# Variants of a minibinder against an ArsR family regulator

The target is an ArsR family transcriptional regulator from Actinomycetota.

Target sequence: MTMTENGGDAAGQGLSAAACLFRAFGDPSRLTILQHLALGEHRVVDLTAHLGLAQSTVSKHLACLRDCGLVESRSEGRSSLFRLTHPAALLDVLAAAERVLVLTGDAVTLCPTTGAGTTPTSATPHDATEETPR

Starting binder sequence: SKSPKEIFKELAEEFPDELKEAIKKADGRMDDVTINFFSLANKNEGFAQIFRKNGYGSEDDIADMIYKIFQELGIDELIKILN

Predicted starting complex, target first:
Amino acid sequence: MTMTENGGDAAGQGLSAAACLFRAFGDPSRLTILQHLALGEHRVVDLTAHLGLAQSTVSKHLACLRDCGLVESRSEGRSSLFRLTHPAALLDVLAAAERVLVLTGDAVTLCPTTGAGTTPTSATPHDATEETPR
Amino acid sequence: SKSPKEIFKELAEEFPDELKEAIKKADGRMDDVTINFFSLANKNEGFAQIFRKNGYGSEDDIADMIYKIFQELGIDELIKILN
């Protein structure tokens, strides 16, 4: 049997991909990882330092995020640098979630550059939107 | 319970091609090997079951054992066992 996954089931695939996406956001550690990656590429060791999590746990989260299409890696010597695949789209989702959370009374900052990239009047003079370092 | 090396040998007996592909895709990047192995466990129930029958039932248990396999053996020994 050559099944690695059921990628060929047409009727449920759209909703399965959407469910994967929303599951990716349903963990505070994964949200924190996404926030850091919005600021720039990171190695696993950089993320473990930022989150105070075991490397096995960070690797688990990165696998989930990559499997849902939210992060990718590139080589740097014998290490990998992880980055967001679609940073502008992700930040739009996070900004929309922030607006919902304001309305529910649970206001929280999700975007690492909130106000600079999501509020047209409070940004730096010429739009430092998504301030991804490189 | 079985050692990380014994668990990896069991994985290598049942899923040799999947493990070889996961290591090949990592292209010498250590972090990607462990990430690819965990992705296999998420997508392949038989792969995950080898961990579960050895007492590693939760996602965190599986992730910890995958990392221990890598820490104990290193990528060169993983390749040696697969060949």

All structures and outcomes here are computed predictions, untested by experiment.

## Trial 1: I35Q

Binder I35, on helix 3, rests against target S59, L62, A63 and F82. Changing it to glutamine is predicted to impair binding, so the starting design remains the parent. The variant cannot be placed reliably, but a polar amide probably suits this largely nonpolar patch poorly.

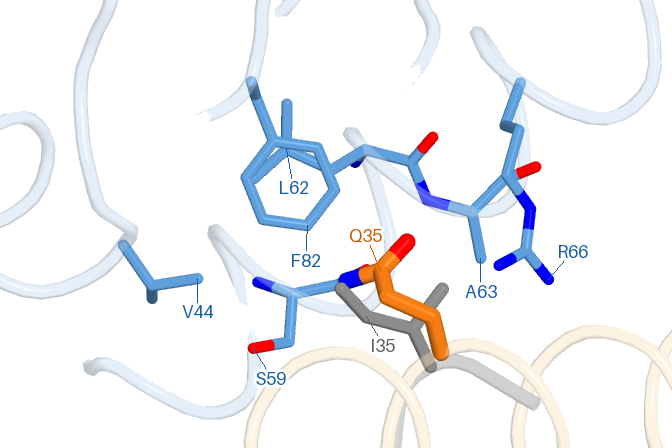
I35Q, with the old side chain gray, the new one orange, and target residues including L62, A63 and F82 blue. Here and below, any dashes link polar atoms that lie close in one sampled model; only those that persist from model to model count as bonds in the text.

## Trial 2: F38I

Isoleucine replaces binder F38, a helix 3 residue lying against target K60 and A63. The variant ranks better and becomes the parent. I38 keeps both contacts and adds target S59, suggesting that a compact, branched side chain fits this helical surface better than a ring.

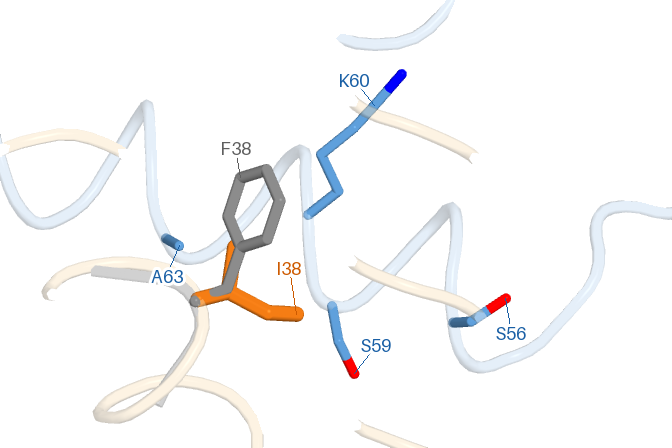
F38I beside target S59, K60 and A63.

## Trial 3: D32E/T34E

Both changes put glutamate on helix 3, where binder D32 hydrogen-bonds to target S73 and S80, and binder T34 grazes target S59. The predicted gain is large, and both are carried forward. E32 keeps the hydrogen bonds and adds a salt bridge to target R66, while E34 hydrogen-bonds to target Q55 and settles against S59. Longer reach may help at either site, but this trial cannot divide the credit.

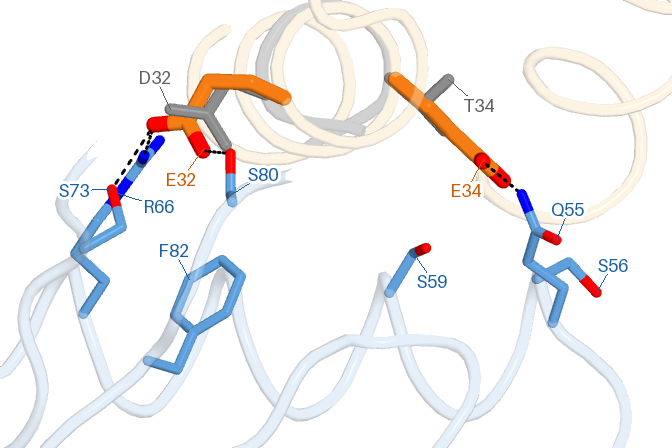
D32E/T34E with target Q55, S59, R66, S73 and S80.

## Trial 4: R29N

In the parent, binder loop residue R29 lies along target S75, R78, S79 and S80. With asparagine here, the design ranks worse. N29 hydrogen-bonds to the backbone of target R78 and S79 and touches S80, but loses S75. The new bonds apparently do not replace what arginine's long, charged side chain provides.

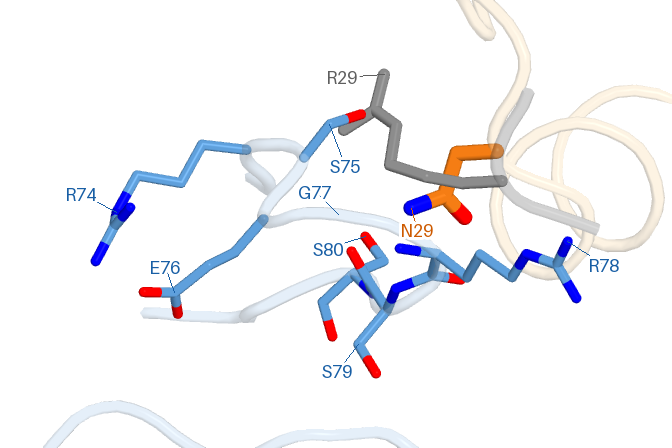
R29N beside target S75, R78, S79 and S80.

## Trial 5: N42S

Serine replaces binder N42, which only brushes target A63, C64 and D67 from helix 3. Predicted binding is essentially unchanged, and the parent is kept. S42 makes only glancing contact with target D67, so this position seems to contribute little.

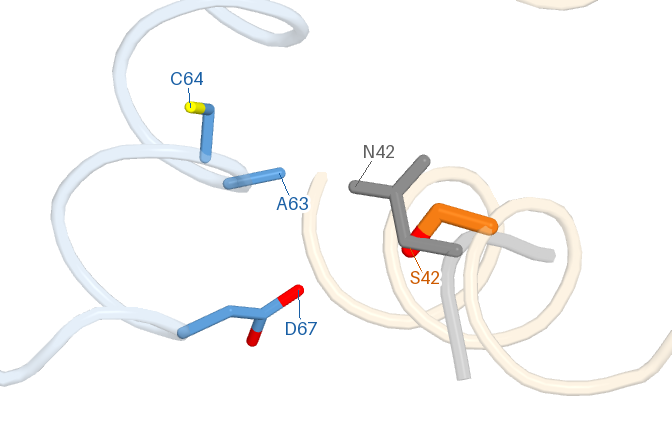
N42S near target A63, C64 and D67.

## Trial 6: R29M/D64E

Methionine replaces binder R29 beside target S75 and R78 to S80, and glutamate replaces binder D64, which hydrogen-bonds from helix 5 to target S56. The pair ranks far worse. M29 loses target R78 and E64 scarcely reaches target S56, although binder E32 now rests against target S80. Either lost interaction could be responsible.

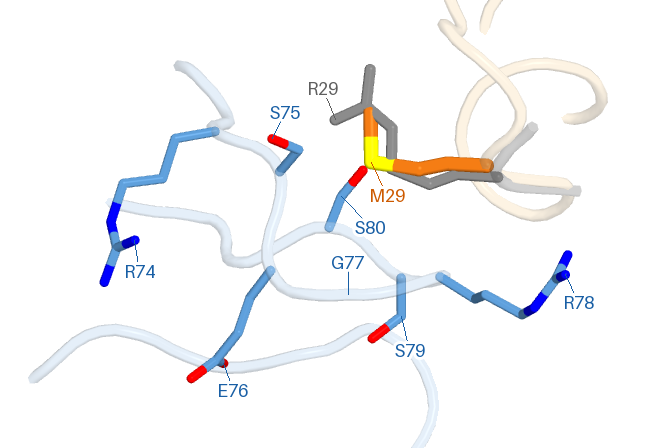
R29M with target S75, R78, S79 and S80.

## Trial 7: R29M/N44D

The same change to R29, which lines the target's S75 to S80 stretch, is paired with aspartate at binder N44, a loop residue without persistent target contact. A large predicted loss follows. M29 again lacks the contact with target R78, and D44 forms no lasting contact. Suspicion falls on the shared methionine, though it is never tested alone.

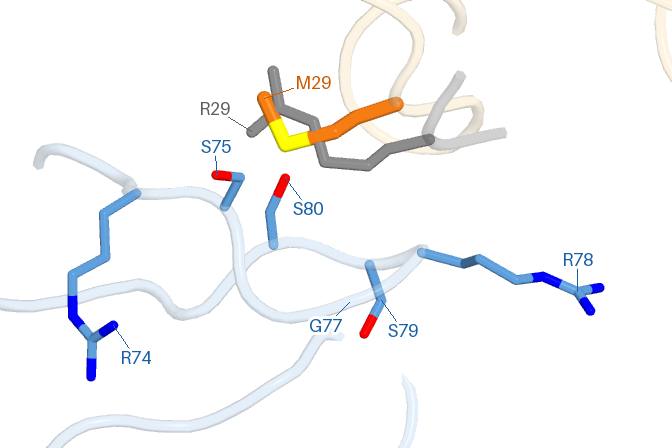
R29M alongside target S75 and G77 to S80.

## Trial 8: E32D

Binder E32, which pairs with target R66 and hydrogen-bonds to S73 and S80, returns to aspartate. This is predicted to impair binding, so glutamate stays. D32 makes the same interactions, leaving the loss unexplained by contacts alone. The trial does isolate a preference for glutamate, whose extra methylene may allow better geometry.

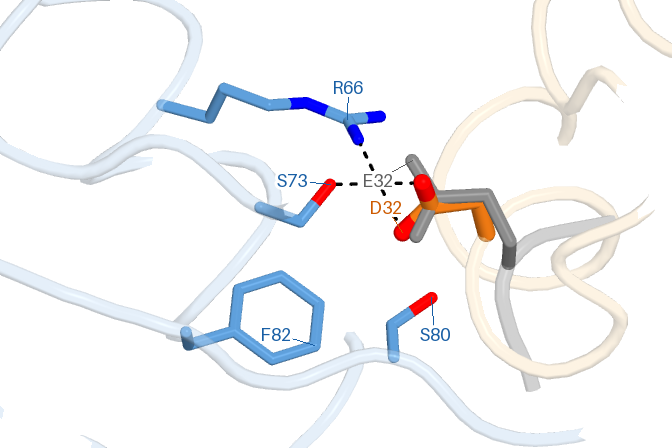
E32D among target R66, S73, S80 and F82.

## Trial 9: I35W/E59D

Tryptophan replaces binder I35 against target S59, L62, A63 and F82, while aspartate replaces binder E59, which skims target K60 from helix 5. The variant ranks far worse than the parent. Its placement is too uncertain to assign contacts. Crowding by the bulky indole is a plausible cause, although E59D may contribute.

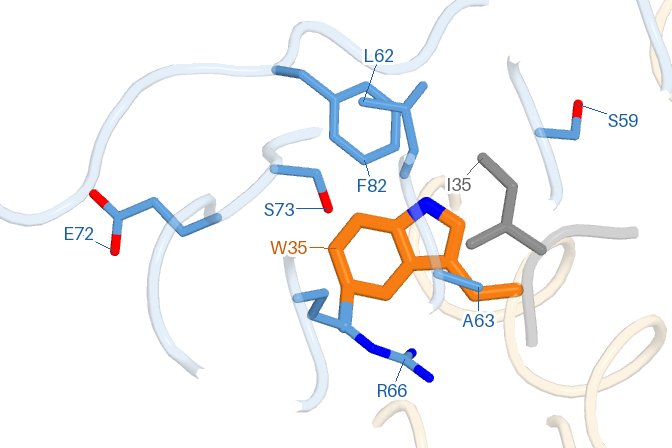
I35W with target S59, L62, A63 and F82.

## Trial 10: E32S/I35K

Binder E32, the partner of target R66, S73 and S80, becomes serine, and binder I35, on the patch around target L62 and F82, becomes lysine. Together they are predicted to impair binding severely. No dependable arrangement of the complex emerges. Serine cannot form a salt bridge and lysine brings charge to a nonpolar site, so both may be costly.

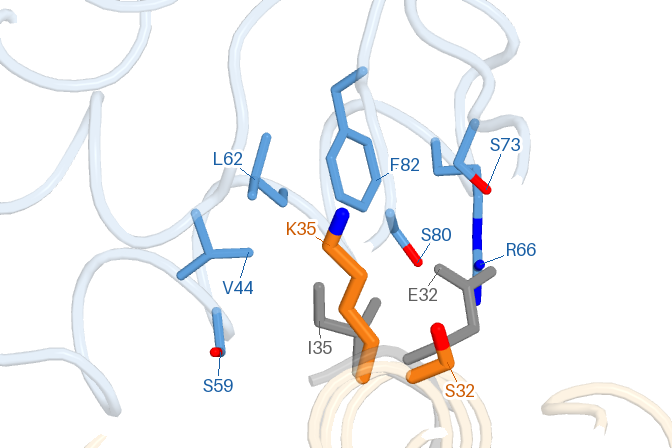
E32S/I35K laid onto the parent's pose, with target L62, R66, S73, S80 and F82.

## Trial 11: R29Y/A63Y

Tyrosines replace binder R29, beside target S75 and R78 to S80, and binder A63, which touches target K60 from helix 5. The result is a large predicted loss. The model offers no trustworthy pose, so the cause is open: arginine may be missed, or a ring may not fit where alanine sat.

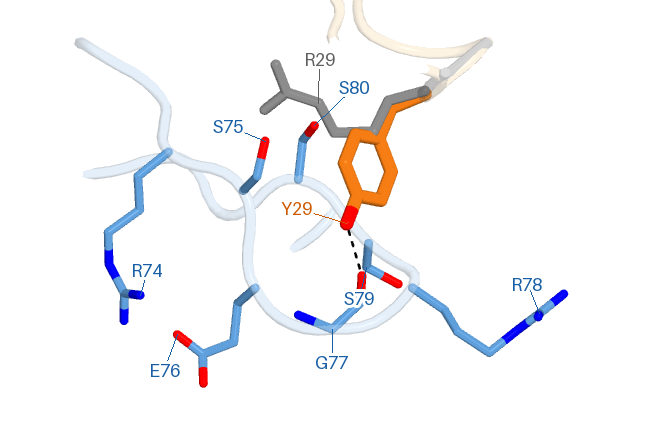
R29Y beside the target segment from R74 to S80.

## Trial 12: Y67T

On helix 5, binder Y67 leans on target Q55 and S56. Threonine in its place ranks far worse. T67 retains only a faint contact with target S56, and binder A63 loses its contact with target K60. The large ring probably covers surface that a short side chain cannot reach.

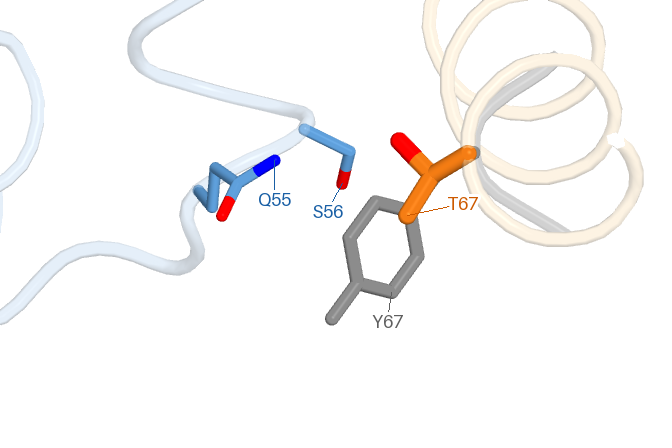
Y67T with target Q55 and S56.

## Trial 13: E34Y/Y67Q

Tyrosine replaces binder E34, which hydrogen-bonds to target Q55 and touches S59, and glutamine replaces binder Y67 against target Q55 and S56. Predicted binding falls sharply. Y34 lies against target S56 and S59, while Q67 touches and hydrogen-bonds to target S56. Neither engages target Q55 any longer, which may account for the loss.

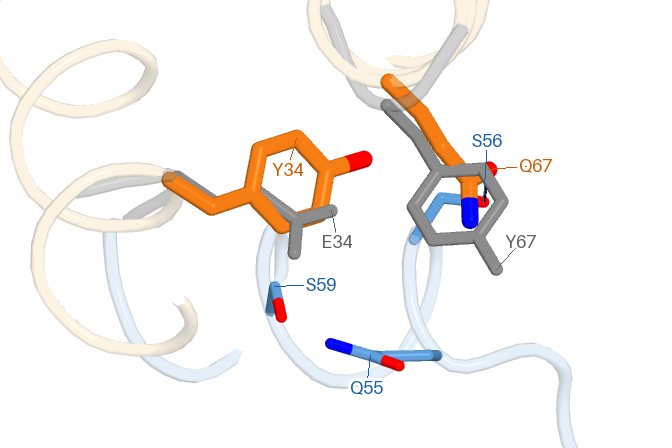
E34Y/Y67Q around target Q55, S56 and S59.

## Trial 14: I35V

Valine shortens binder I35 by one carbon where it meets target S59, L62, A63 and F82. The variant ranks about level with the parent, which keeps isoleucine. V35 loses only F82, and binder D31 gains contact with target S79. The site appears to tolerate a smaller side chain that remains branched and nonpolar.

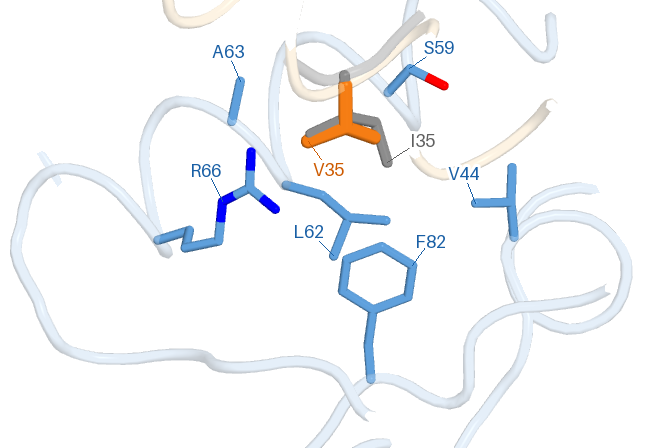
I35V facing target S59, L62, A63 and F82.

## Trial 15: E34L/I38Y

Binder E34, in contact with target Q55 and S59, becomes leucine, and binder I38, against target S59, K60 and A63, becomes tyrosine. The predicted loss is large. L34 keeps target S59 but cannot hydrogen-bond to Q55, and Y38 loses target A63. Both the missing polar group and the return of a ring could matter.

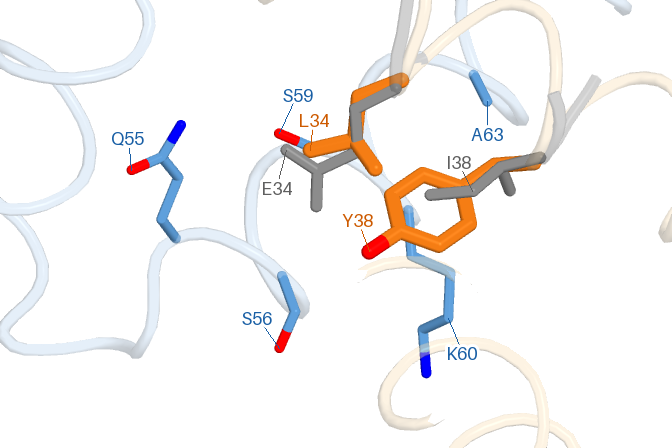
E34L/I38Y with target Q55, S59, K60 and A63.

## Trial 16: K43Y

Tyrosine replaces binder K43, a helix 3 residue that touches target D67 and forms a salt bridge with it. The ranking hardly moves, and the change is not retained. Y43 still lies against D67, binder D31 gains contact with target S79 and S80, and binder A63 loses target K60. The salt bridge seems dispensable, or else is offset by the new contacts.

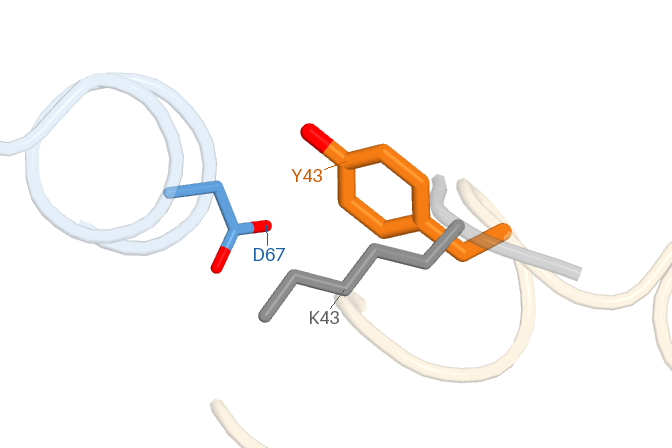
K43Y next to target D67.

## Trial 17: V33A/F70V

Smaller side chains replace binder V33 on helix 3 and F70 on helix 5, neither of which consistently touches the target. The pair is predicted to improve binding and is carried forward. The new residues also lack stable target contacts, while binder D31 gains target S79 and binder A63 loses target K60. These shifts also occur in neutral variants, so they do not explain the gain. Altered packing within the binder is a possibility.

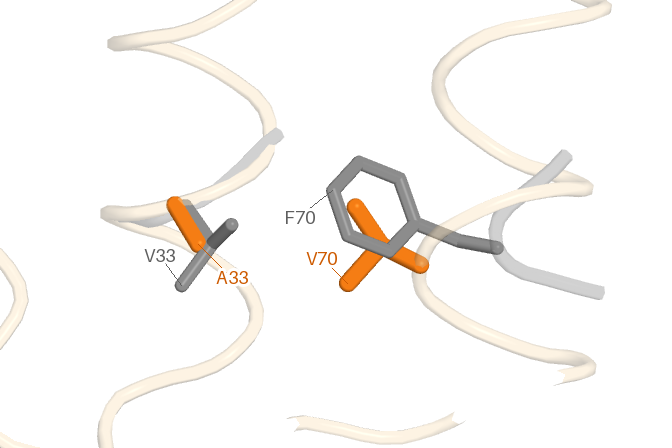
V33A/F70V, with no target residue near enough to be drawn.

## What the target wants from a binder

The best design carries D32E/V33A/T34E/F38I/F70V. It ranks far better than the start, and its interface is predicted with confidence.

Final binder sequence: SKSPKEIFKELAEEFPDELKEAIKKADGRMDEAEINFISLANKNEGFAQIFRKNGYGSEDDIADMIYKIVQELGIDELIKILN

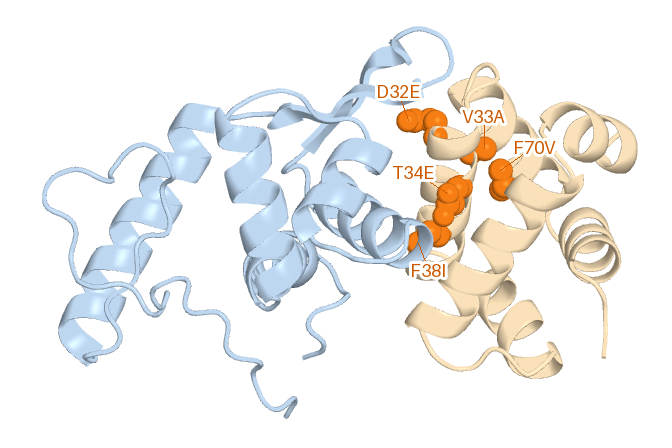
The final complex, with the target pale blue, the binder pale orange, and side chains that differ from the start as orange spheres.

At the center of binder helix 3, the predictions favor compact, branched, nonpolar side chains: isoleucine or valine at 35 and isoleucine at 38, covering the target helix from S59 to A63. Beside them, they favor glutamate at 32, reaching target R66, S73 and S80. Glutamate at 34, bonded to target Q55 and S59, also appears favorable, although it is only tested in paired changes.

On the flanks, the preferred binder residues are arginine at 29, along the target's S75 to S80 stretch, and tyrosine at 67, over target Q55 and S56. Binder D31, N36, S39 and D60 add polar contacts with target S80, R66, D67 and K60, respectively, but are never varied. Binder positions 42 and 43 tolerate the changes tried, and smaller residues at 33 and 70 help as a pair.

The predictions disfavor a polar residue at binder position 35 and shorter side chains at 29, 32 and 67. Paired changes also argue, less directly, against bulk or charge at 35, tyrosine at 38, and giving up contact with target Q55.